Designing a minibinder for Shewanella acyloxyacyl hydrolase

The target is acyloxyacyl hydrolase from Shewanella, and the sequence used here may be one domain of it. The site is a largely hydrophobic surface of β-strands bordered by loops carrying polar residues. A 65-residue minibinder lays two helices against it.

Target sequence: MYRFITLLYFLFISAILHTANATDTSMPNNSIGLLYGEPTSNQNKTIYTYDIEYQNVFMRSDSKRFFLGAGATIGQISVDNERGERFSLYLTPGIKVGSFTFALIGGGVYLTKTVFGENELHTKDYGGHFQFKIGANAIFHATKHWTLGYQFEHMSNWNNYSHNPALNTHNIVVQYLF

Starting binder: SSKEENKELRDGYKTFFEAIIAALKAEYEEAKGKKDAKKTKELVKEMEIVYDFYSAIMDYLDKNN

Here is the predicted structure of the unmutated complex.
Amino acid sequence: MYRFITLLYFLFISAILHTANATDTSMPNNSIGLLYGEPTSNQNKTIYTYDIEYQNVFMRSDSKRFFLGAGATIGQISVDNERGERFSLYLTPGIKVGSFTFALIGGGVYLTKTVFGENELHTKDYGGHFQFKIGANAIFHATKHWTLGYQFEHMSNWNNYSHNPALNTHNIVVQYLF
Amino acid sequence: SSKEENKELRDGYKTFFEAIIAALKAEYEEAKGKKDAKKTKELVKEMEIVYDFYSAIMDYLDKNN
């Protein structure tokens, strides 16, 4: 599954790069954002995530329809009030349609804390520090500078560790473009 | 990941691509109504690109569900 999805992301990015020009400096290419996430399904633990995000769009197609950006986050994952820091770095190939942008997300995550809970029967163990992140978002551009959107995100270590519970979240996204 | 998590992933991508295709179709119908032949031709190409990625992702997820 993950190898094929990675290949599809690569092919999509390659198609954007084949048609892309240098970014138009008259359009905002940078954003600072806040993300709040909760699991899409019952995890038997209370889990939430907060992230501060920076993104940069560094390529756009001739029509400005397609774009390619990169993003980074710093934030927290909380599992039953035990908190760990997480950091991510990813690419965002996407499309602009009217007042909306839609983007795929693919990259890596570093977790400072990988095991949550003190009881072996009630432990959430993400297996290791390095994880992969894939997802998609739909972002409404309410003004030239402000957005509100939704992001679906899947974090998994691709079975590179002895444990891989993974985490699917849905996130509210607010961004300031500049 | 579990069978339930794979279904959630599949449903997430399905919704994502269907939203894009619907939005592009709306732009296509507007351009067609204005008789903008250049824009309608560009939109057909753009919708084909999006649909090809959608079909590939969904076919993969269906085979590995």
């Amino acid at each position: 599954m993950y190898r094929f999805i990675t290949l599809l992301y690569f092919l999509f990015i390659s198609a954007i790069l084949h048609t892309a020009n240098a970014t138009d400096t008259s359009m905002p290419n940078n954003s600072i954002g806040l993300l709040y996430g909760e699991p899409t399904s019952n995890q038997n633990k209370t889990i939430y995530t907060y992230d501060i995000e920076y993104q940069n769009v560094f390529m756009r197609s001739d029509s400005k329809r397609f774009f390619l950006g990169a993003g980074a986050t710093i934030g927290q994952i909380s599992v039953d009030n035990e908190r760990g820091e997480r950091f991510s770095l990813y690419l965002t190939p996407g499309i602009k349609v009217g007042s909306f942008t839609f983007a795929l997300i693919g990259g890596g995550v570093y977790l400072t804390k990988t095991v949550f809970g003190e009881n072996e029967l009630h432990t959430k163990d993400y297996g290791g520090h390095f994880q992969f992140k894939i997802g998609a978002n739909a972002i409404f551009h309410a003004t030239k500078h402000w957005t509100l959107g939704y992001q679906f995100e899947h974090m998994s270590n691709w079975n590179n560790y002895s444990h891989n519970p993974a985490l699917n979240t849905h996130n509210i996204v607010v961004q300031y473009l500049f | 990941s579990s069978k339930e998590e794979n279904k959630e992933l599949r449903d997430g991508y399905k919704t994502f691509f269907e939203a894009i295709i619907a939005a592009l179709k709306a732009e296509y119908e507007e351009a067609k109504g204005k008789k903008d032949a250049k824009k309608t031709k560009e939109l057909v190409k753009e919708m084909e690109i999006v649909y090809d990625f959608y079909s590939a992702i969904m076919d993969y997820l269906d085979k590995n569900n």

At the outset, the binder's first helix sets Leu9, Tyr13, Phe16 and Ile20 on the strands, while its Glu8 and Glu27 reach the loops. The second helix meets the target's Arg65, Phe66 and N-terminal segment. All structures here are computed, so every effect on binding is a prediction and not a measurement. Each mutant is compared with its parent, the best design up to that point.

1. The Y13H, I49V mutant is predicted to engage the target far less strongly than the parent does. In the parent, Tyr13 of the first helix hydrogen-bonds to target Tyr9 and lies against it and Leu104, while Ile49 of the second helix rests on target Phe66. Both replacements offer less hydrophobic surface, which may be the cost, but the mutant cannot be placed reliably enough to tell.

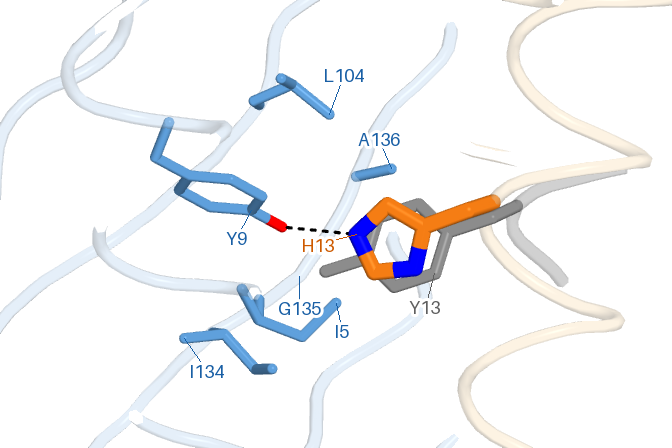
Y13H is shown near target Tyr9, Leu104 and Gly135, with the old side chain gray, the new one orange and target residues blue. In every panel, a dashed line is a polar contact in that particular model; the text counts only contacts that most of the models share.

2. With E8A and I49A, predicted affinity falls sharply. Binder Glu8, in the first helix, hydrogen-bonds to target Thr40, Ser41 and Asn168, which a methyl group cannot do. Alanine at binder position 49 would also cover less of target Phe66. Either loss could matter, and no dependable bound model emerges.

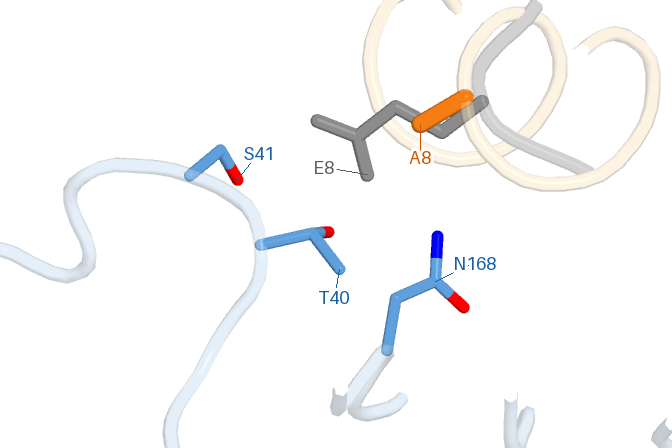
E8A is overlaid on the parent's pose beside target Thr40, Ser41 and Asn168.

3. As a result of Y13I and F16I, much of the computed affinity is lost. These binder rings sit a helical turn apart, with Phe16 spread over target Phe102, Ala103, Leu104 and Ala136. Trading both for shorter, branched side chains plausibly leaves the strands poorly covered, although the mutant's position is uncertain and neither change can be blamed alone.

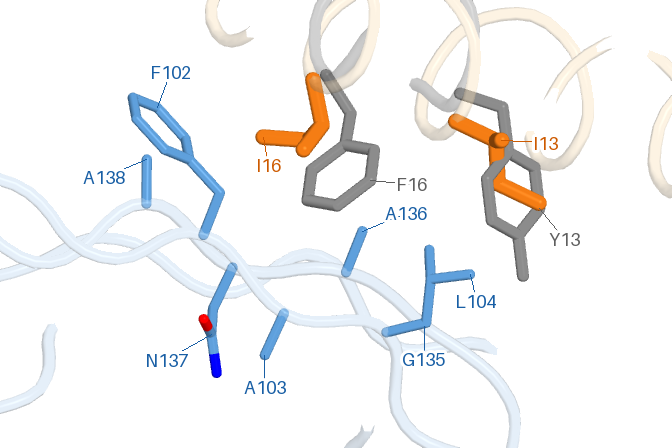
F16I and Y13I appear with target Phe102, Leu104, Gly135 and Ala136.

4. What L24I and Y60F do to predicted binding is weaken it greatly. Binder Leu24, in the first helix, contacts target Arg65 and Val97, and binder Tyr60, in the second, contacts target Phe4. Both changes are conservative: one moves a branch closer to the backbone and the other removes a hydroxyl. The old contacts do not explain so large a drop, and the new ones cannot be assigned.

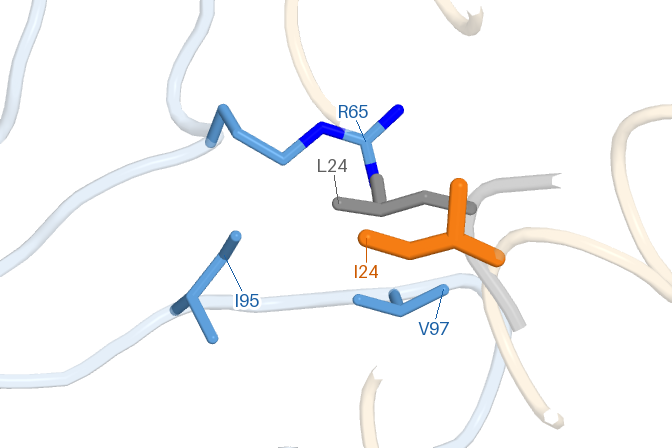
L24I is shown with target Arg65, Ile95 and Val97.

5. Against the target, the E4D, E8A, I20Y mutant is expected to perform far worse than the parent. Binder Glu4 only grazes target Ser41, whereas E8A again removes a hydrogen-bonding carboxylate. Binder Ile20 sits against target Ile95 and Phe102, where tyrosine may be too bulky. These are inferences from the parent, since the mutant has no trustworthy placement.

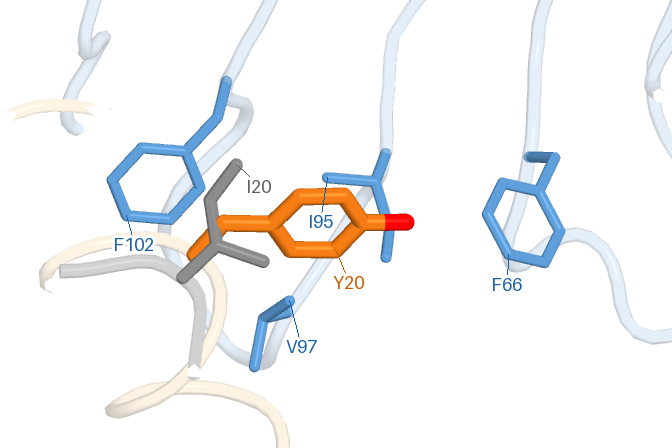
I20Y is superimposed on the parent's pose among target Phe66, Ile95, Val97 and Phe102.

6. The S2N, E5Q mutant engages the target more strongly than the parent in the models. Both changes lie at the start of the first helix. Binder Ser2 has no stable contact, and Asn2 merely brushes target Asn164 and Pro165. Binder Glu5 makes only glancing contact, but Gln5 hydrogen-bonds to the backbone of target Pro165, fits against Ala166 and Asn168, and bonds to Asn168 through its own backbone.

An amide can donate a hydrogen bond to a backbone carbonyl and a carboxylate cannot, which offers a plausible explanation, though the changes are not tested separately. Elsewhere, binder Tyr13 gains a hydrogen bond to the backbone of target Gly135, and binder Glu46 loses one to target Ser63. This mutant becomes the parent.

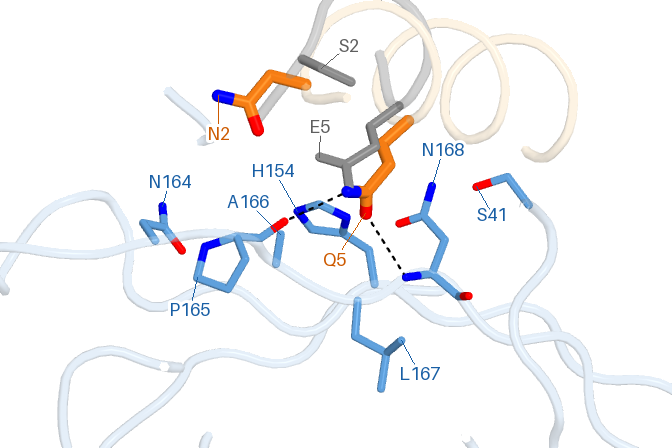
E5Q and S2N are shown by target Asn164, Pro165, Ala166 and Asn168.

7. With E8A and Y60R, modelled affinity falls steeply. Binder Ala8 keeps none of the glutamate's hydrogen bonds. Binder Arg60 still touches target Phe4, but lacks the tyrosine's contact with target Ile5 and its bond to the Met1 backbone. The newly formed bonds to target Pro165 and Gly135 also disappear, suggesting a looser first helix that added contacts along the second do not offset.

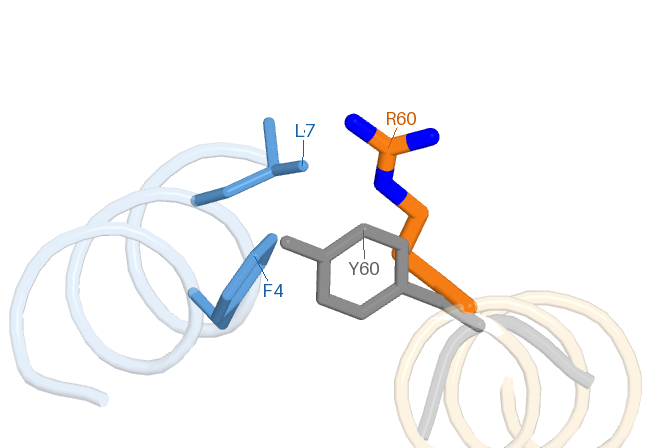
Y60R is shown near target Phe4 and Leu7, with the parent overlaid on the mutant's pose.

8. As a result of Y13A and F16V, a great deal of predicted affinity is lost. Binder Ala13 no longer holds any steady contact, and Val16 retains only target Phe102 from the broad patch under the phenylalanine. The binder shifts, giving up hydrogen bonds to target Thr40, Ser41 and Pro165. Bulk in the middle of this helix may help keep its polar end aligned.

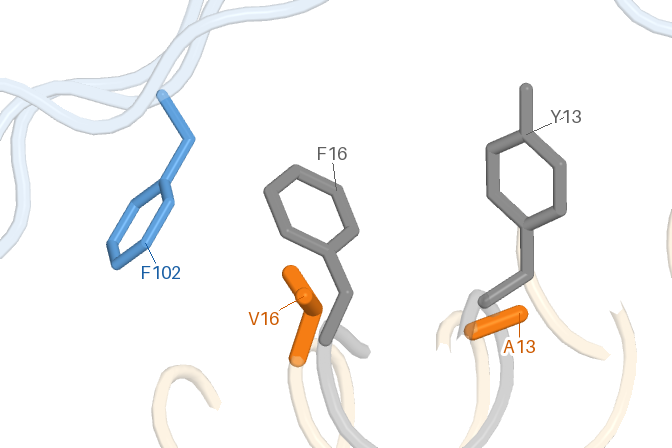
Y13A and F16V appear with target Phe102, the parent being laid onto the mutant's pose.

9. What F16I, E46D and Y60F do to computed binding is strengthen it. The binder settles into a shifted position, with Ile16 on target Ala136, Asn137 and Tyr150 and away from Ala103 and Leu104. Binder Asp46, in the second helix, preserves the glutamate's salt bridge to target Arg65 and its contact with Phe66. Binder Phe60 leaves the target's N-terminal segment for Trp158.

Meanwhile, binder Tyr13 exchanges target Tyr9 for Ala136, and binder Ile57 reaches target Leu104. The gain may come from this repacking as a whole. F16I and Y60F each appeared earlier in a much weaker mutant, so a combination's result is no verdict on its parts. All three changes are carried forward.

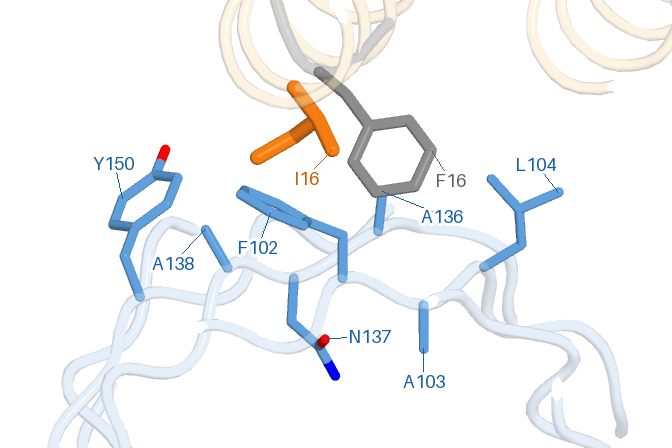
F16I is shown among target Phe102, Leu104, Ala136, Asn137 and Tyr150.

10. Against the target, the E8A, I20L, L24A mutant is predicted to fare far worse than the parent. The binder again loses its Glu8 carboxylate, its Ile20 is reshaped beside target Ile95 and Phe102, and its Leu24 is cut back from target Ile95 and Val97. Polar and hydrophobic contacts probably both suffer, but the modelled complex is too uncertain to confirm it.

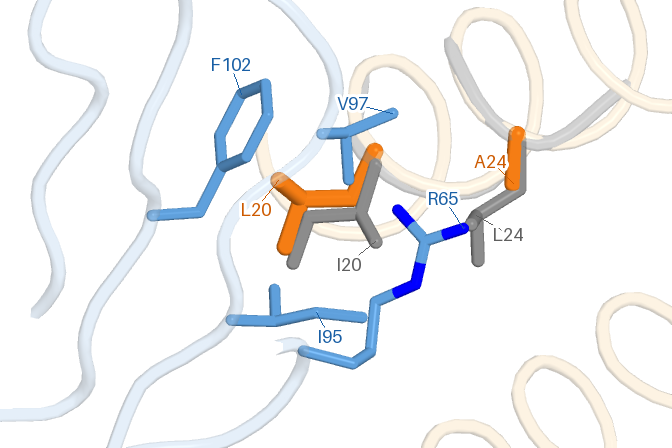
I20L and L24A are overlaid on the parent's pose with target Arg65, Ile95, Val97 and Phe102.

11. The L9N, I49L mutant is expected to engage the target much less strongly than the parent. Binder Leu49 contacts target Phe66 just as isoleucine does. Binder Asn9 stays on target Phe152 and His154 but loses the leucine's contact with Ile134, and binder Gln5 loses its bond to target Pro165. A polar amide on this largely nonpolar patch is the likelier problem, though it is not isolated.

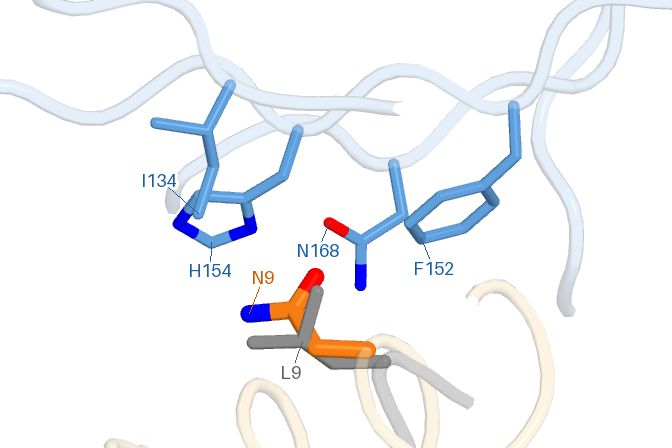
L9N is shown with target Ile134, Phe152 and His154, the parent being superimposed on the mutant's pose.

12. With G12A and I20A, predicted affinity rises. Binder Gly12, in the first helix, hardly reaches target Phe152, whereas Ala12 rests its methyl on the ring. Binder Ala20 gives up target Ile95 but keeps Phe102, and binder Gln5 gains packing and a hydrogen bond to the backbone at target Asn168. Alanine favors helices, and adding bulk at one point while trimming it at another may seat this helix more evenly. Both changes pass into the parent.

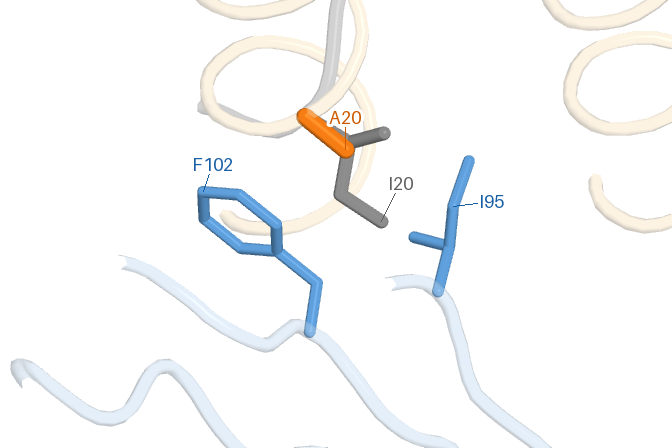
I20A is shown beside target Ile95 and Phe102.

13. As a result of Y13F, E18D and M58L, computed affinity is neither appreciably gained nor lost. Binder positions 18 and 58 make no lasting target contact before or after. Binder Phe13 loses the hydrogen bond to target Gly135, but still covers Leu104, Gly135 and Ala136 and adds Ile134. The ring seems to matter more than the hydroxyl, or the extra packing compensates. The parent is retained.

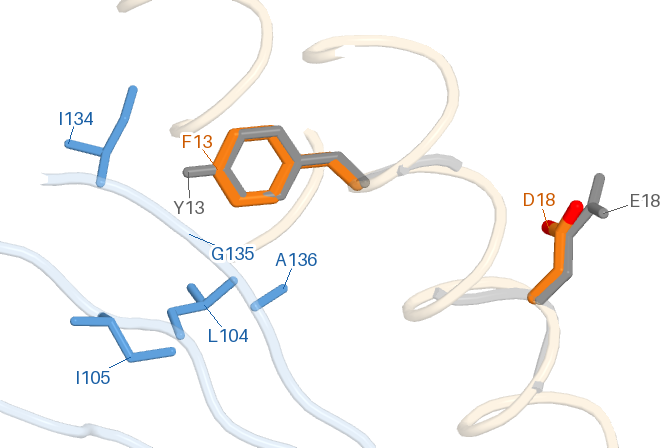
Y13F and E18D appear with target Leu104, Ile134, Gly135 and Ala136.

14. What Q5F and V50I do to modelled binding is weaken it severely. Binder Phe5 still lies on target Ala166 and Asn168 and keeps its main-chain hydrogen bond, but a ring cannot replace the amide's bonds to the backbone of Pro165 and Asn168. That loss is the probable cause. Binder Glu8 also loses its packing against target Thr40, while Ile50, in the second helix, meets target Phe66 more fully than valine does.

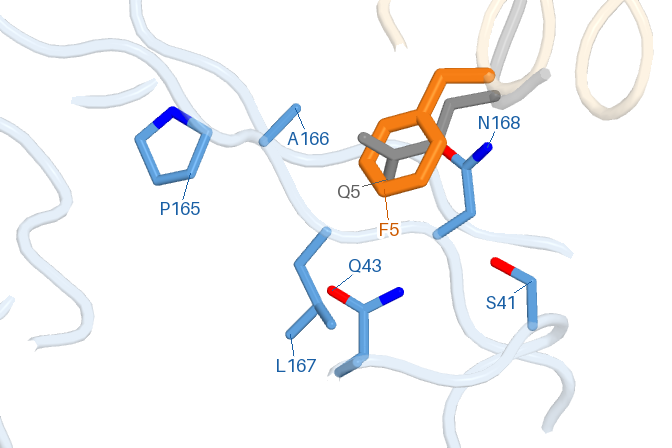
Q5F is shown near target Pro165, Ala166, Leu167 and Asn168.

15. Against the target, the Y13N, V50I, L61F mutant is predicted to perform worse than the parent. Binder Asn13 only skims target Leu104, Gly135 and Ala136, and the tyrosine's hydrogen bond is gone. Binder Ile50 firms up contact with target Ile95, while binder Phe61 loses the leucine's faint touch on target Ile134. The binder's Phe17 and Phe53 now contact target Leu104, perhaps partly making up for the missing ring.

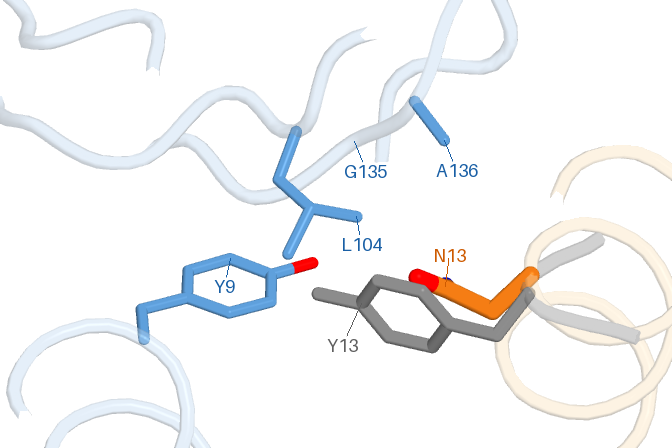
Y13N is shown with target Tyr9, Leu104, Gly135 and Ala136, the parent being overlaid on the mutant's pose.

The best design overall is mutant 12, which carries S2N, E5Q, G12A, F16I, I20A, E46D and Y60F. It is predicted to bind far better than the starting design, and its interface is modelled with confidence.

Final binder: SNKEQNKELRDAYKTIFEAAIAALKAEYEEAKGKKDAKKTKELVKDMEIVYDFYSAIMDFLDKNN

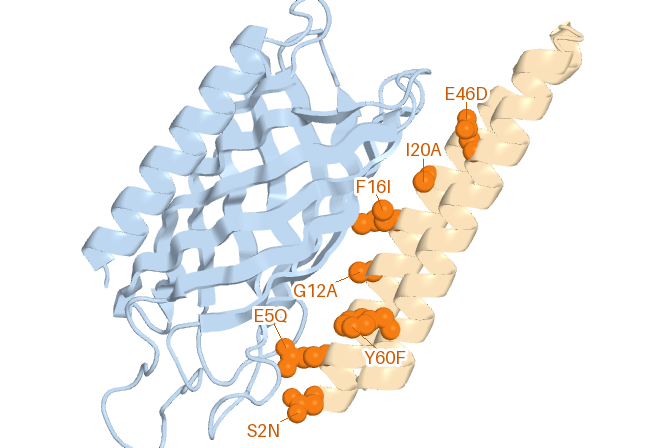
The final complex is shown with the target pale blue, the binder pale orange and the side chains that differ from the start as orange spheres.

The predictions favor a first helix with polar ends and a hydrophobic middle. At one end, binder Gln5 offers an amide to the backbone of target Pro165 and Asn168, and binder Glu8 hydrogen-bonds to target Thr40 and Asn168. At the other, binder Glu27 pairs with target Arg65, although this position is never varied. Between them, the favored binder has leucine at 9 for target Ile134, Phe152 and His154, tyrosine or phenylalanine at 13 over target Leu104, and isoleucine at 16 by target Ala136. Small alanines at 12 and 20 face the target's Phe152 and Phe102, and leucine at 24 covers its Ile95 and Val97. The second helix supplies an acid at 46 for target Arg65, and hydrophobic side chains at 49, 57 and 60 for target Phe66, Leu104 and Trp158, respectively.

The predictions disfavor removing the hydrogen-bonding groups at binder positions 5 and 8, making position 9 polar, or replacing the six-membered ring at 13 with something smaller. Every mutant combines changes, so these preferences are inferred from contacts and recurring patterns, and each may depend on the residues around it.